Antibody substitutions at the surface of ClpS

The target is the ATP-dependent Clp protease adapter protein ClpS from Actinomycetes.

Target sequence: MSESSMPSPAESPVEAPTSGWQTVVHNDPVNLMTYVQWVFESYFGMDPGTAFKKMMQVHHNGRAVVSAGQREQMEKDAQALHAYGLWATIEEEAR

Starting antibody Fv, numbered sequentially along each chain: VH: QVQLVQSGAEVKKPGASVKVSCKAFGYTFTRSFIHWVRQAPGQGLEWVGWIRAAIGITNYAQKFQGRVTMTRDTSISTAYMELSRLRSDDTAVYYCARGIGQWDEMDIWGQGTMVTVSS VL: DIQMTQSPSSVSASVGDRVTIACRASESIYSLVNWYQQRPGKAPQLLIYAASKLHSGVPSRFSGSGSGTDFTLTINSLQPEDFATYYCQQSHRMPWTFGGGTKLEIK

Folding the sequences together gives this model.
Amino acid sequence: MSESSMPSPAESPVEAPTSGWQTVVHNDPVNLMTYVQWVFESYFGMDPGTAFKKMMQVHHNGRAVVSAGQREQMEKDAQALHAYGLWATIEEEAR
Amino acid sequence: QVQLVQSGAEVKKPGASVKVSCKAFGYTFTRSFIHWVRQAPGQGLEWVGWIRAAIGITNYAQKFQGRVTMTRDTSISTAYMELSRLRSDDTAVYYCARGIGQWDEMDIWGQGTMVTVSS
Amino acid sequence: DIQMTQSPSSVSASVGDRVTIACRASESIYSLVNWYQQRPGKAPQLLIYAASKLHSGVPSRFSGSGSGTDFTLTINSLQPEDFATYYCQQSHRMPWTFGGGTKLEIK
């Protein structure tokens, strides 16, 4: 009796790997809104419109994703943001 | 009780430098930005720049870049603005102002320091 | 740089009058406008932030409105102590810029 089974069940091939890391800036009442925007422009090189939108997300939503990539780089980004005095964390991307 | 107290009036010659101090009372200095704004006699308000008190990061209006230096000493809750290569059109009252609110409002102002540049 | 244009440059009014001061930005600044009062020989004092929010301790006869490029400061029932110069200031993009000021004189 042949026992044929695939080495692993084929899952739907439509899903790409979704794991990765993000750096998140959280709202902090001691930071001026234009300071937060300026940090995004200065550290990440965001254009003024993108930086303003991200700053407004921090203010209105309490948080904004500001970068995504490999864990080690996201840790470096969070450290840099802490040096600017911002409240930042890293987290895995949702699938 | 919250207040900013500035150093006294200065008279300088063209080409000299001036350093104005701004001492904070009644709040946690390191939670704020200190802005510098000047007002020439009979004129409006002009923003010079700010310093973030906790970490010393600065931002200057382009007009003053290269001539202004903002510093602070957190141990005595004091901010400083130094303006070099003075010219007669630097004659103004120089104010420090606290930025602590999220909307970039300047809610507490020092009394002002008159700087007169004349030959 | 964002230019802030105030009008009128001066106004003369009587106690009890309603006074409106206008401020126009050279580009949209959303609601990121602050208003200051400066009495003769004194430092500026914050009145209104974020276009319409009243700073603590400011009398309710002061109000602010507007968004985008057009903003107003209104004083309902002018009092003698309101004799001062008023400045708008944008806080959308550095360098921060002020309007030219509106001098309010009491008849």
């Amino acid at each position: 009796m042949s026992e044929s089974s695939m080495p692993s069940p084929a899952e739907s091939p439509v899903e790409a790997p979704t794991s990765g890391w993000q750096t998140v800036v959280h709202n902090d009442p001691v930071n001026l809104m234009t300071y937060v925007q300026w940090v995004f422009e200065s550290y990440f090189g965001m254009d003024p419109g993108t930086a303003f939108k991200k700053m407004m997300q921090v203010h209105h939503n309490g948080r904004a994703v500001v970068s995504a990539g490999q864990r080690e780089q996201m840790e470096k980004d969070a450290q840099a943001l802490h040096a600017y005095g911002l409240w930042a964390t890293i987290e895995e991307e949702a699938r | 009780q919250v207040q900013l107290v500035q150093s006294g009036a200065e008279v300088k010659k063209p080409g000299a430098s001036v350093k104005v101090s701004c001492k904070a009372f009644g709040y946690t200095f390191t939670r704020s930005f200190i802005h510098w704004v000047r007002q020439a006699p009979g004129q409006g308000l002009e923003w010079v720049g700010w310093i973030r008190a906790a970490i010393g990061i600065t931002n200057y209006a382009q007009k003053f870049q290269g001539r202004v230096t903002m510093t602070r000493d957190t141990s005595i809750s004091t901010a400083y603005m130094e303006l070099s290569r003075l010219r007669s059109d630097d004659t103004a009252v120089y104010y420090c102002a606290r930025g602590i609110g999220q909307w970039d409002e300047m809610d507490i102002w020092g009394q002002g320091t008159m700087v007169t540049v004349s030959s | 740089d964002i230019q802030m244009t105030q009008s009128p440059s001066s106004v003369s009014a009587s106690v009890g009058d309603r006074v409106t001061i206008a401020c126009r930005a050279s580009e949209s600044i959303y609601s990121l406008v602050n208003w200051y009062q400066q009495r003769p020989g004194k430092a500026p004092q914050l009145l209104i932030y974020a276009a319409s929010k009243l700073h603590s301790g400011v009398p309710s006869r002061f109000s602010g409105s507007g968004s985008g490029t057009d903003f107003t400061l209104t004083i309902n029932s002018l009092q003698p102590e309101d004799f001062a110069t008023y400045y708008c200031q944008q806080s959308h993009r550095m360098p921060w810029t002020f309007g030219g000021g509106t001098k309010l004189e009491i008849k």

All structures and changes in binding here are predictions, not measurements.

The first mutant changes H:Gly99 to His in CDR-H3 and is predicted to improve binding over the start. (H: and L: mark the antibody's heavy and light chains; target residues have no prefix.) Glycine only grazes Leu32, whereas histidine rests against it, probably covering more of its hydrophobic surface. The backbone of L:Ser91 also gains a hydrogen bond to Thr34, although H:Gln102 loses its backbone bond with Met33. This mutant becomes the running best.

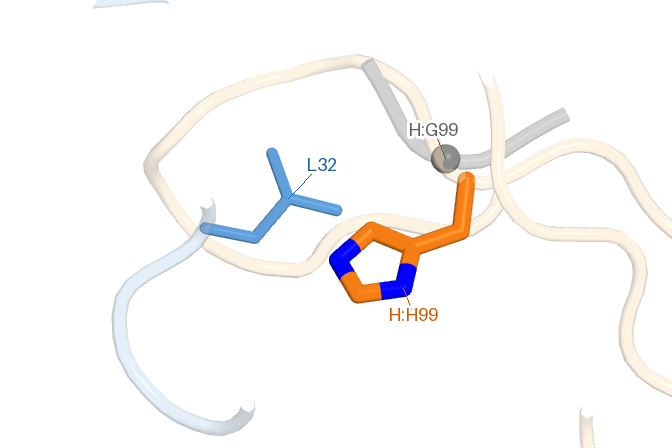
H:Gly99 to His beside Leu32, with the old side chain in gray, the new in orange and the target in blue. In every panel, a dashed line is a polar contact in that particular model; the text counts only contacts that most of the models share.

Changing H:Arg52 to Gly in CDR-H2 brings a large predicted loss. The arginine lies against Tyr35 and hydrogen-bonds to Asn31 and the backbone of Tyr84. Glycine has no side chain for these jobs, and the mutant cannot be placed reliably on the target. Arginine stays.

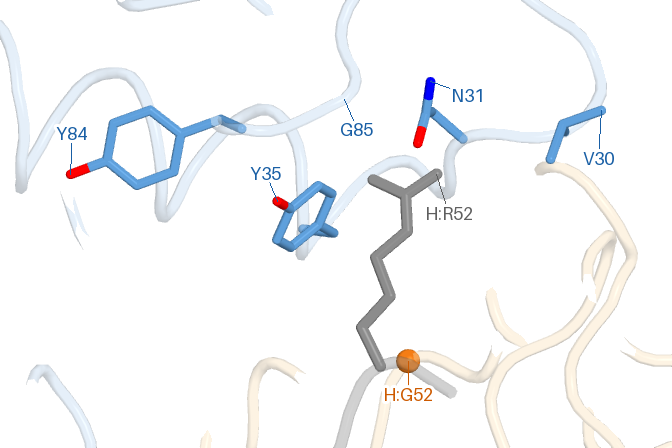
H:Arg52 to Gly, with Asn31, Tyr35 and Tyr84.

The next mutant combines H:Ile55 to Asn, H:His99 to Pro, H:Trp103 to Tyr and L:Met94 to Leu, for a predicted gain. Where isoleucine simply leaned on Tyr84, H:Asn55 hydrogen-bonds to that residue's backbone and to Tyr35. H:Tyr103 keeps tryptophan's contact with Met33 and forms a hydrogen bond to His59. Proline still meets Leu32, while L:Leu94 gives up methionine's contact with Thr34. Better pairing of polar groups may explain the gain, but no single substitution can take the credit. All four are carried forward.

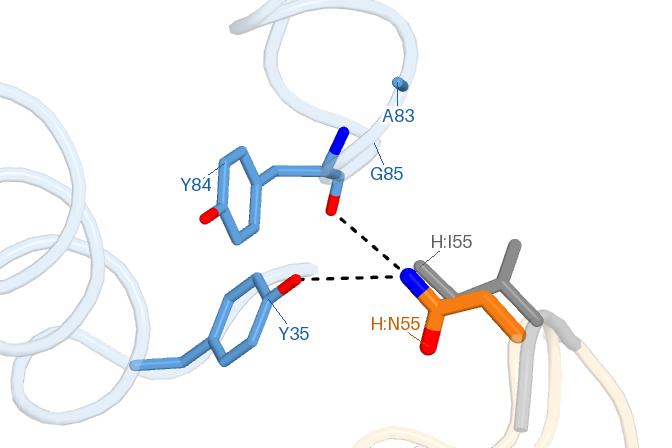
H:Ile55 to Asn, with Tyr35, Ala83, Tyr84 and Gly85.

With H:Trp50 to Tyr in CDR-H2, predicted binding is about the same. Tryptophan sits against Tyr35; the smaller ring meets Leu32 instead, and H:Asn59 picks up a hydrogen bond to Trp38. The exchange appears roughly even, and the running best keeps tryptophan.

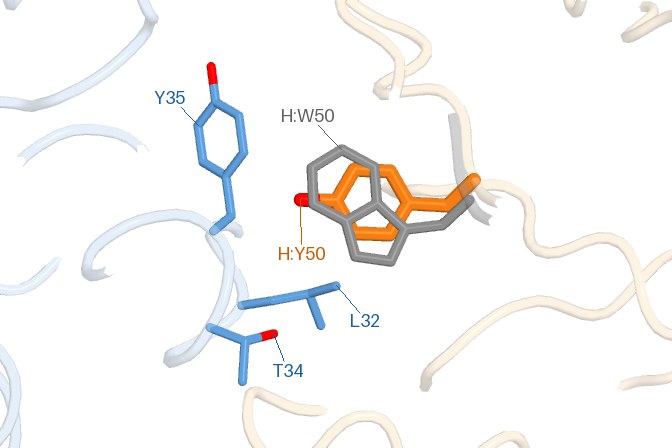
H:Trp50 to Tyr near Leu32, Thr34 and Tyr35.

In the same loop, H:Asn55 to Phe is predicted to impair binding. The ring touches Gly85 but cannot reproduce the amide's hydrogen bonds to Tyr35 and the Tyr84 backbone. H:Trp50 and H:Arg52 gain contacts, apparently without making up the difference, which suggests that this spot prefers a small polar group to hydrophobic bulk. Asparagine is retained.

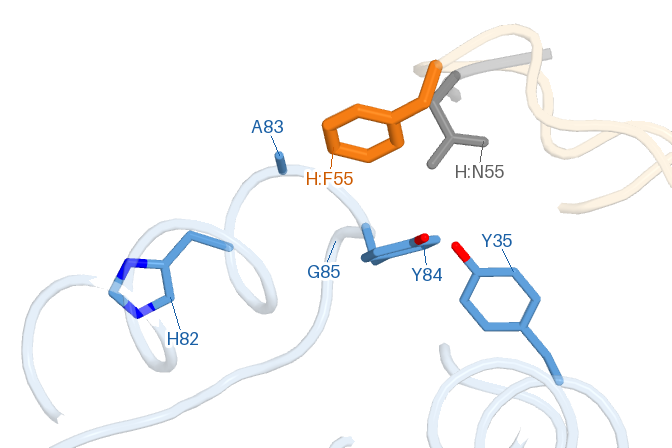
H:Asn55 to Phe, with Tyr35, Tyr84 and Gly85.

Together, H:Gln102 to Ala, H:Asp104 to Glu and L:Trp96 to Leu give a predicted gain. Alanine keeps a backbone hydrogen bond with Met33 but sheds glutamine's bonds to Asn27, His59 and the backbones of Asp28 and Asn31. The longer glutamate reaches the backbone of Thr34 as well as its side chain. L:Leu96 largely withdraws from Thr34, while H:Trp50 and L:Leu94 now engage it. The rearrangement around Thr34 may outweigh the lost bonds, though the individual effects cannot be separated. All three substitutions enter the running best.

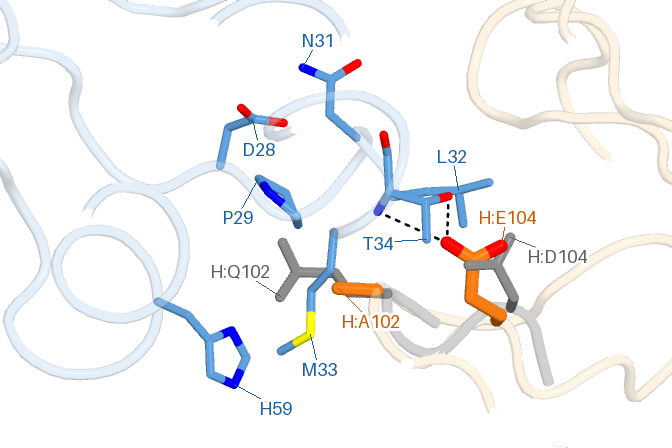
H:Gln102 to Ala and H:Asp104 to Glu, with Asp28, Asn31, Met33, Thr34 and His59.

Combining H:Pro99 to Ser, H:Glu104 to Asp and L:Ser52 to Asp leaves predicted binding essentially unchanged. Serine makes less contact with Leu32 than proline does. H:Asp104 holds the side chain of Thr34 but loses the bond to its backbone, while H:Ala102 gains contact with Met33. Neither residue at L:52, in CDR-L2, steadily touches the target. The running best stands.

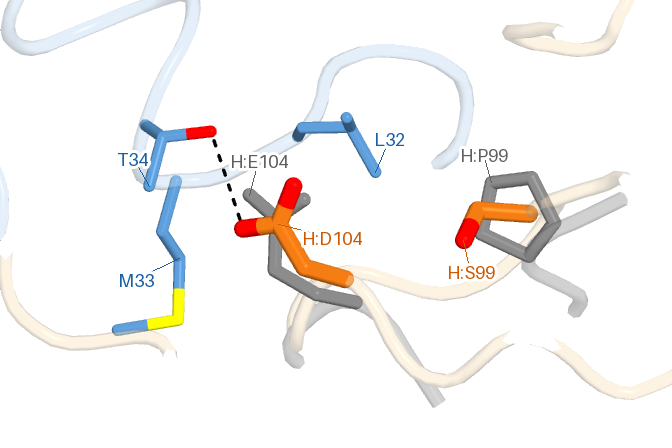
H:Glu104 to Asp and H:Pro99 to Ser beside Leu32, Met33 and Thr34.

A mutant with H:Arg31 to Met, H:His35 to Trp and H:Arg52 to Phe shows a predicted loss. In CDR-H1, methionine makes fuller contact with Val30, while tryptophan loses histidine's faint touch on Leu32. H:Phe52 still lies against Tyr35 but cannot hydrogen-bond to Asn31, and H:Phe33 also parts from Asn31. Releasing that residue is a plausible cause, although the added bulk at H:35 could matter too. None of these substitutions is kept.

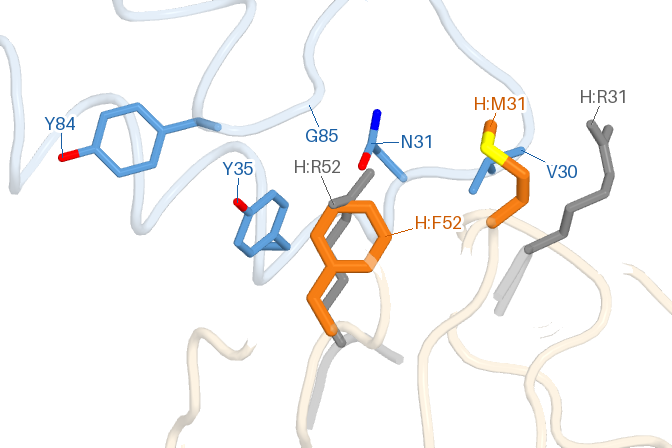
H:Arg52 to Phe and H:Arg31 to Met, with Val30, Asn31 and Tyr35.

Pairing H:Pro99 to Ser with H:Ala102 to Pro is predicted to impair binding severely. In the running best, H:Pro99 contacts Leu32 and H:Ala102 bonds backbone to backbone with Met33; the mutant has no dependable bound structure to compare. Serine at H:99 was tolerated in another combination, so suspicion falls on the new proline, which lacks an amide hydrogen and restricts the loop's shape. That remains an inference, and both substitutions are dropped.

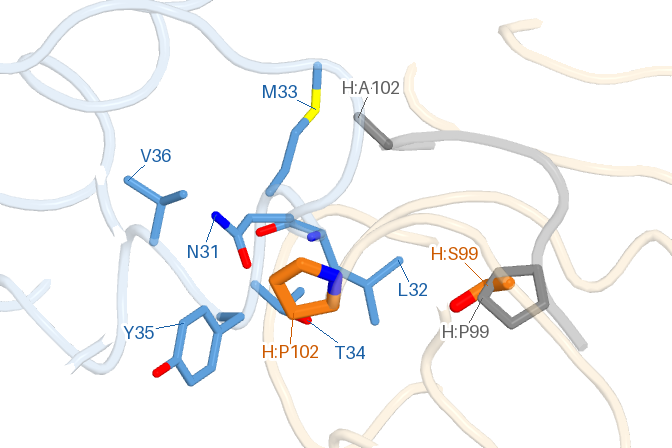
H:Ala102 to Pro and H:Pro99 to Ser, overlaid on the running best's pose near Leu32, Met33 and Thr34.

H:Phe33 to Ile with H:Tyr103 to Leu produces a large predicted loss. Isoleucine retains Leu32 and Tyr35 but not Asn31, and leucine retains Met33 but not His59. H:Trp50 and H:Glu104 also lose hydrogen bonding to Thr34. Branched aliphatic side chains may be unable to span what the rings cover, though either substitution could dominate. Both aromatics stay.

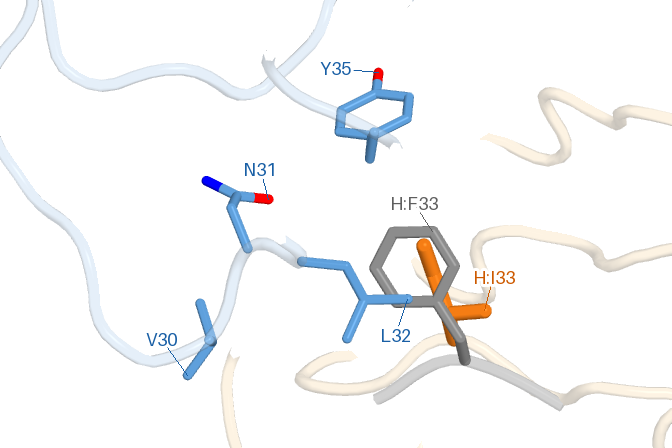
H:Phe33 to Ile, with Asn31, Leu32 and Tyr35.

For H:Arg52 to Tyr together with H:Tyr103 to Phe, the result is a predicted loss. The new rings preserve the packing, H:Tyr52 against Tyr35 and H:Phe103 against Met33 and His59, but the hydrogen bonds to Asn31 and His59 disappear. Covering the same residues seems insufficient when their polar groups lose partners. The running best is unchanged.

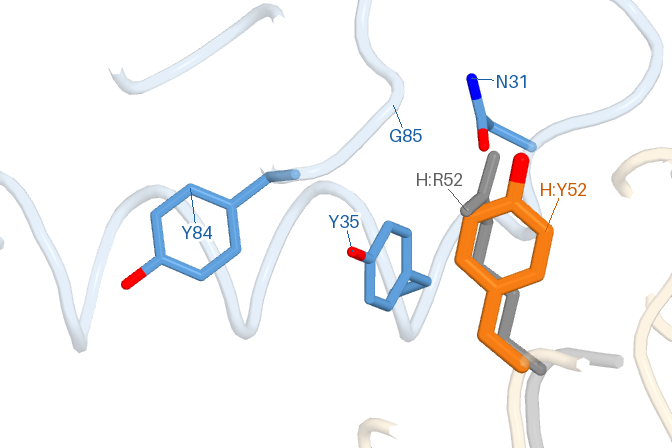
H:Arg52 to Tyr near Asn31, Tyr35, Tyr84 and Gly85.

Changing H:Ala102 to Gln and L:Tyr30 to Val is predicted to improve binding. Glutamine keeps the backbone bond with Met33, rests on Pro29 and restores hydrogen bonds to Asn27, His59 and the backbones of Asp28 and Asn31. In CDR-L1, valine contacts the target's Phe52 as tyrosine did. The restored network is the likelier explanation, though it is not tested alone; alanine may have been a passenger in its earlier combination. Both substitutions join the running best.

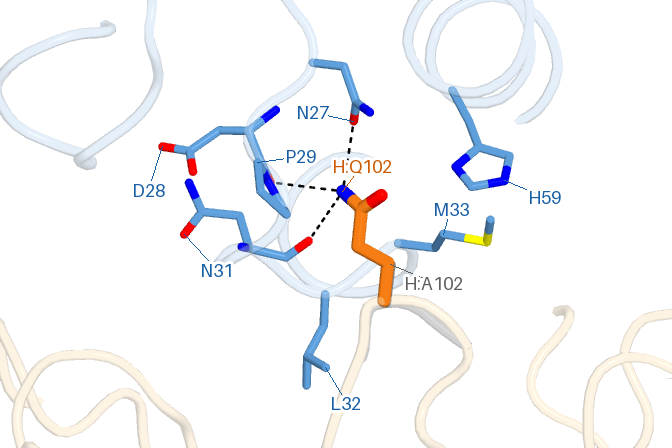
H:Ala102 to Gln, with Asn27, Asp28, Pro29, Asn31, Met33 and His59.

On its own, H:Arg52 to Ser is predicted to impair binding. Arginine here reaches Asn31, Tyr35 and the backbone of Gly85, whereas serine makes no lasting contact, and H:Phe33 again lets go of Asn31. Polarity without reach appears inadequate, so arginine remains.

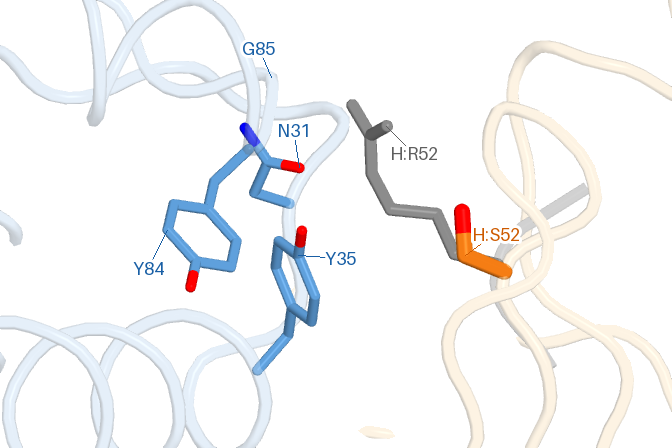
H:Arg52 to Ser, with Asn31, Tyr35 and Gly85.

The single substitution H:Glu104 to Asp yields a predicted gain. Both acids contact Leu32 and hydrogen-bond to the Thr34 side chain. Aspartate gives up the bond to the Thr34 backbone, and L:His92 loses one to Gln37, but H:Gln102 and L:Leu32 now settle against Met33. The shorter acid may allow a closer fit there. Its benefit may depend on context, since it was earlier part of a neutral combination. Aspartate is carried forward.

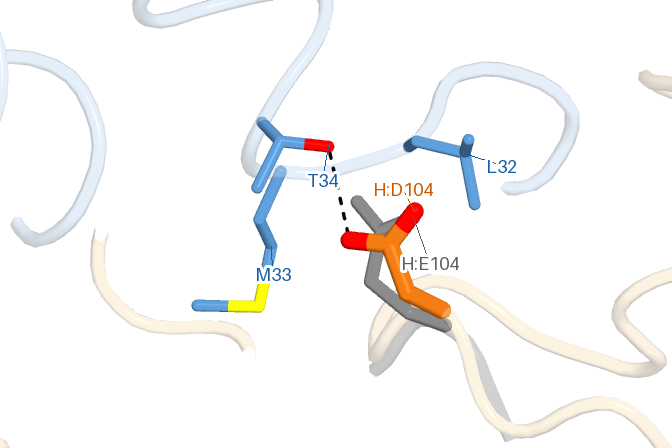
H:Glu104 to Asp beside Leu32, Met33 and Thr34.

Combining H:Phe33 to Arg, H:Tyr103 to His and L:Ser91 to Gly leads to a large predicted loss. The original rings cover Asn31, Leu32, Tyr35, Met33 and His59, while the serine only brushes Thr34. Placing a charge against Leu32 could be costly, but with no trustworthy pose for the mutant, contacts cannot settle the cause. The mutant is set aside.

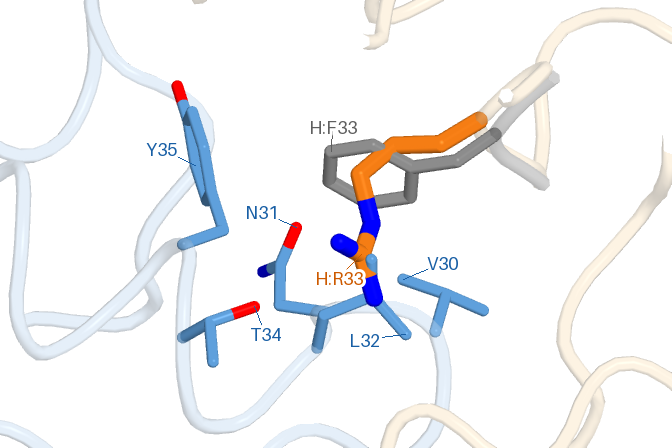
H:Phe33 to Arg, overlaid on the running best's pose near Asn31, Leu32 and Tyr35.

The overall best is therefore the mutant produced by the lone H:Glu104 to Asp substitution, with a large predicted gain over the start. Its net substitutions are H:Ile55 to Asn, H:Gly99 to Pro, H:Trp103 to Tyr, L:Tyr30 to Val, L:Met94 to Leu and L:Trp96 to Leu.

Its sequence: VH: QVQLVQSGAEVKKPGASVKVSCKAFGYTFTRSFIHWVRQAPGQGLEWVGWIRAANGITNYAQKFQGRVTMTRDTSISTAYMELSRLRSDDTAVYYCARPIGQYDEMDIWGQGTMVTVSS VL: DIQMTQSPSSVSASVGDRVTIACRASESIVSLVNWYQQRPGKAPQLLIYAASKLHSGVPSRFSGSGSGTDFTLTINSLQPEDFATYYCQQSHRLPLTFGGGTKLEIK

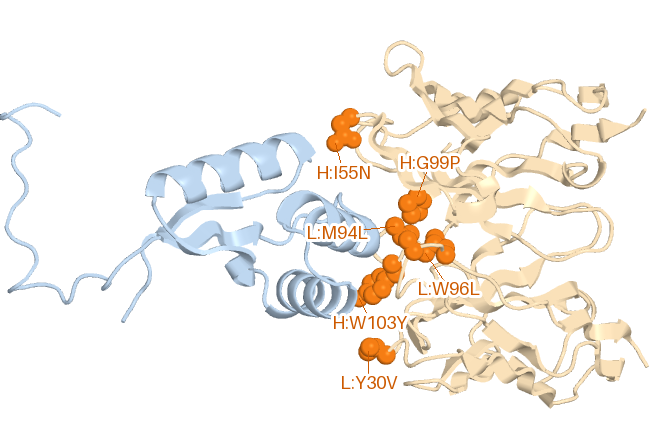
The whole final complex, with the target in pale blue, the antibody in pale orange and side chains that differ from the start as orange spheres.

Against ClpS, the predictions favor a binder that covers Leu32, Met33 and Tyr35 while pairing with the polar groups around them. The heavy chain carries most of this interface. Arginine at H:52, long enough to lie on Tyr35 and bond to Asn31, has the most consistent support, and H:55 favors a small amide beside Tyr35 and the Tyr84 backbone. In CDR-H3, the preferences are for a side chain at H:99 that meets Leu32 and a short acid at H:104 facing Thr34. Evidence from combined substitutions adds glutamine at H:102 for the loop from Asn27 to Asn31, tyrosine at H:103 for Met33 and His59, and phenylalanine at H:33. Either tryptophan or tyrosine serves at H:50, and the light chain supplies packing against Met33, Thr34 and Phe52.

The predictions disfavor replacing H:Arg52 or putting a hydrophobic ring at H:55. Less directly, they also argue against proline at H:102 and against giving up H:Phe33 and H:Tyr103 together.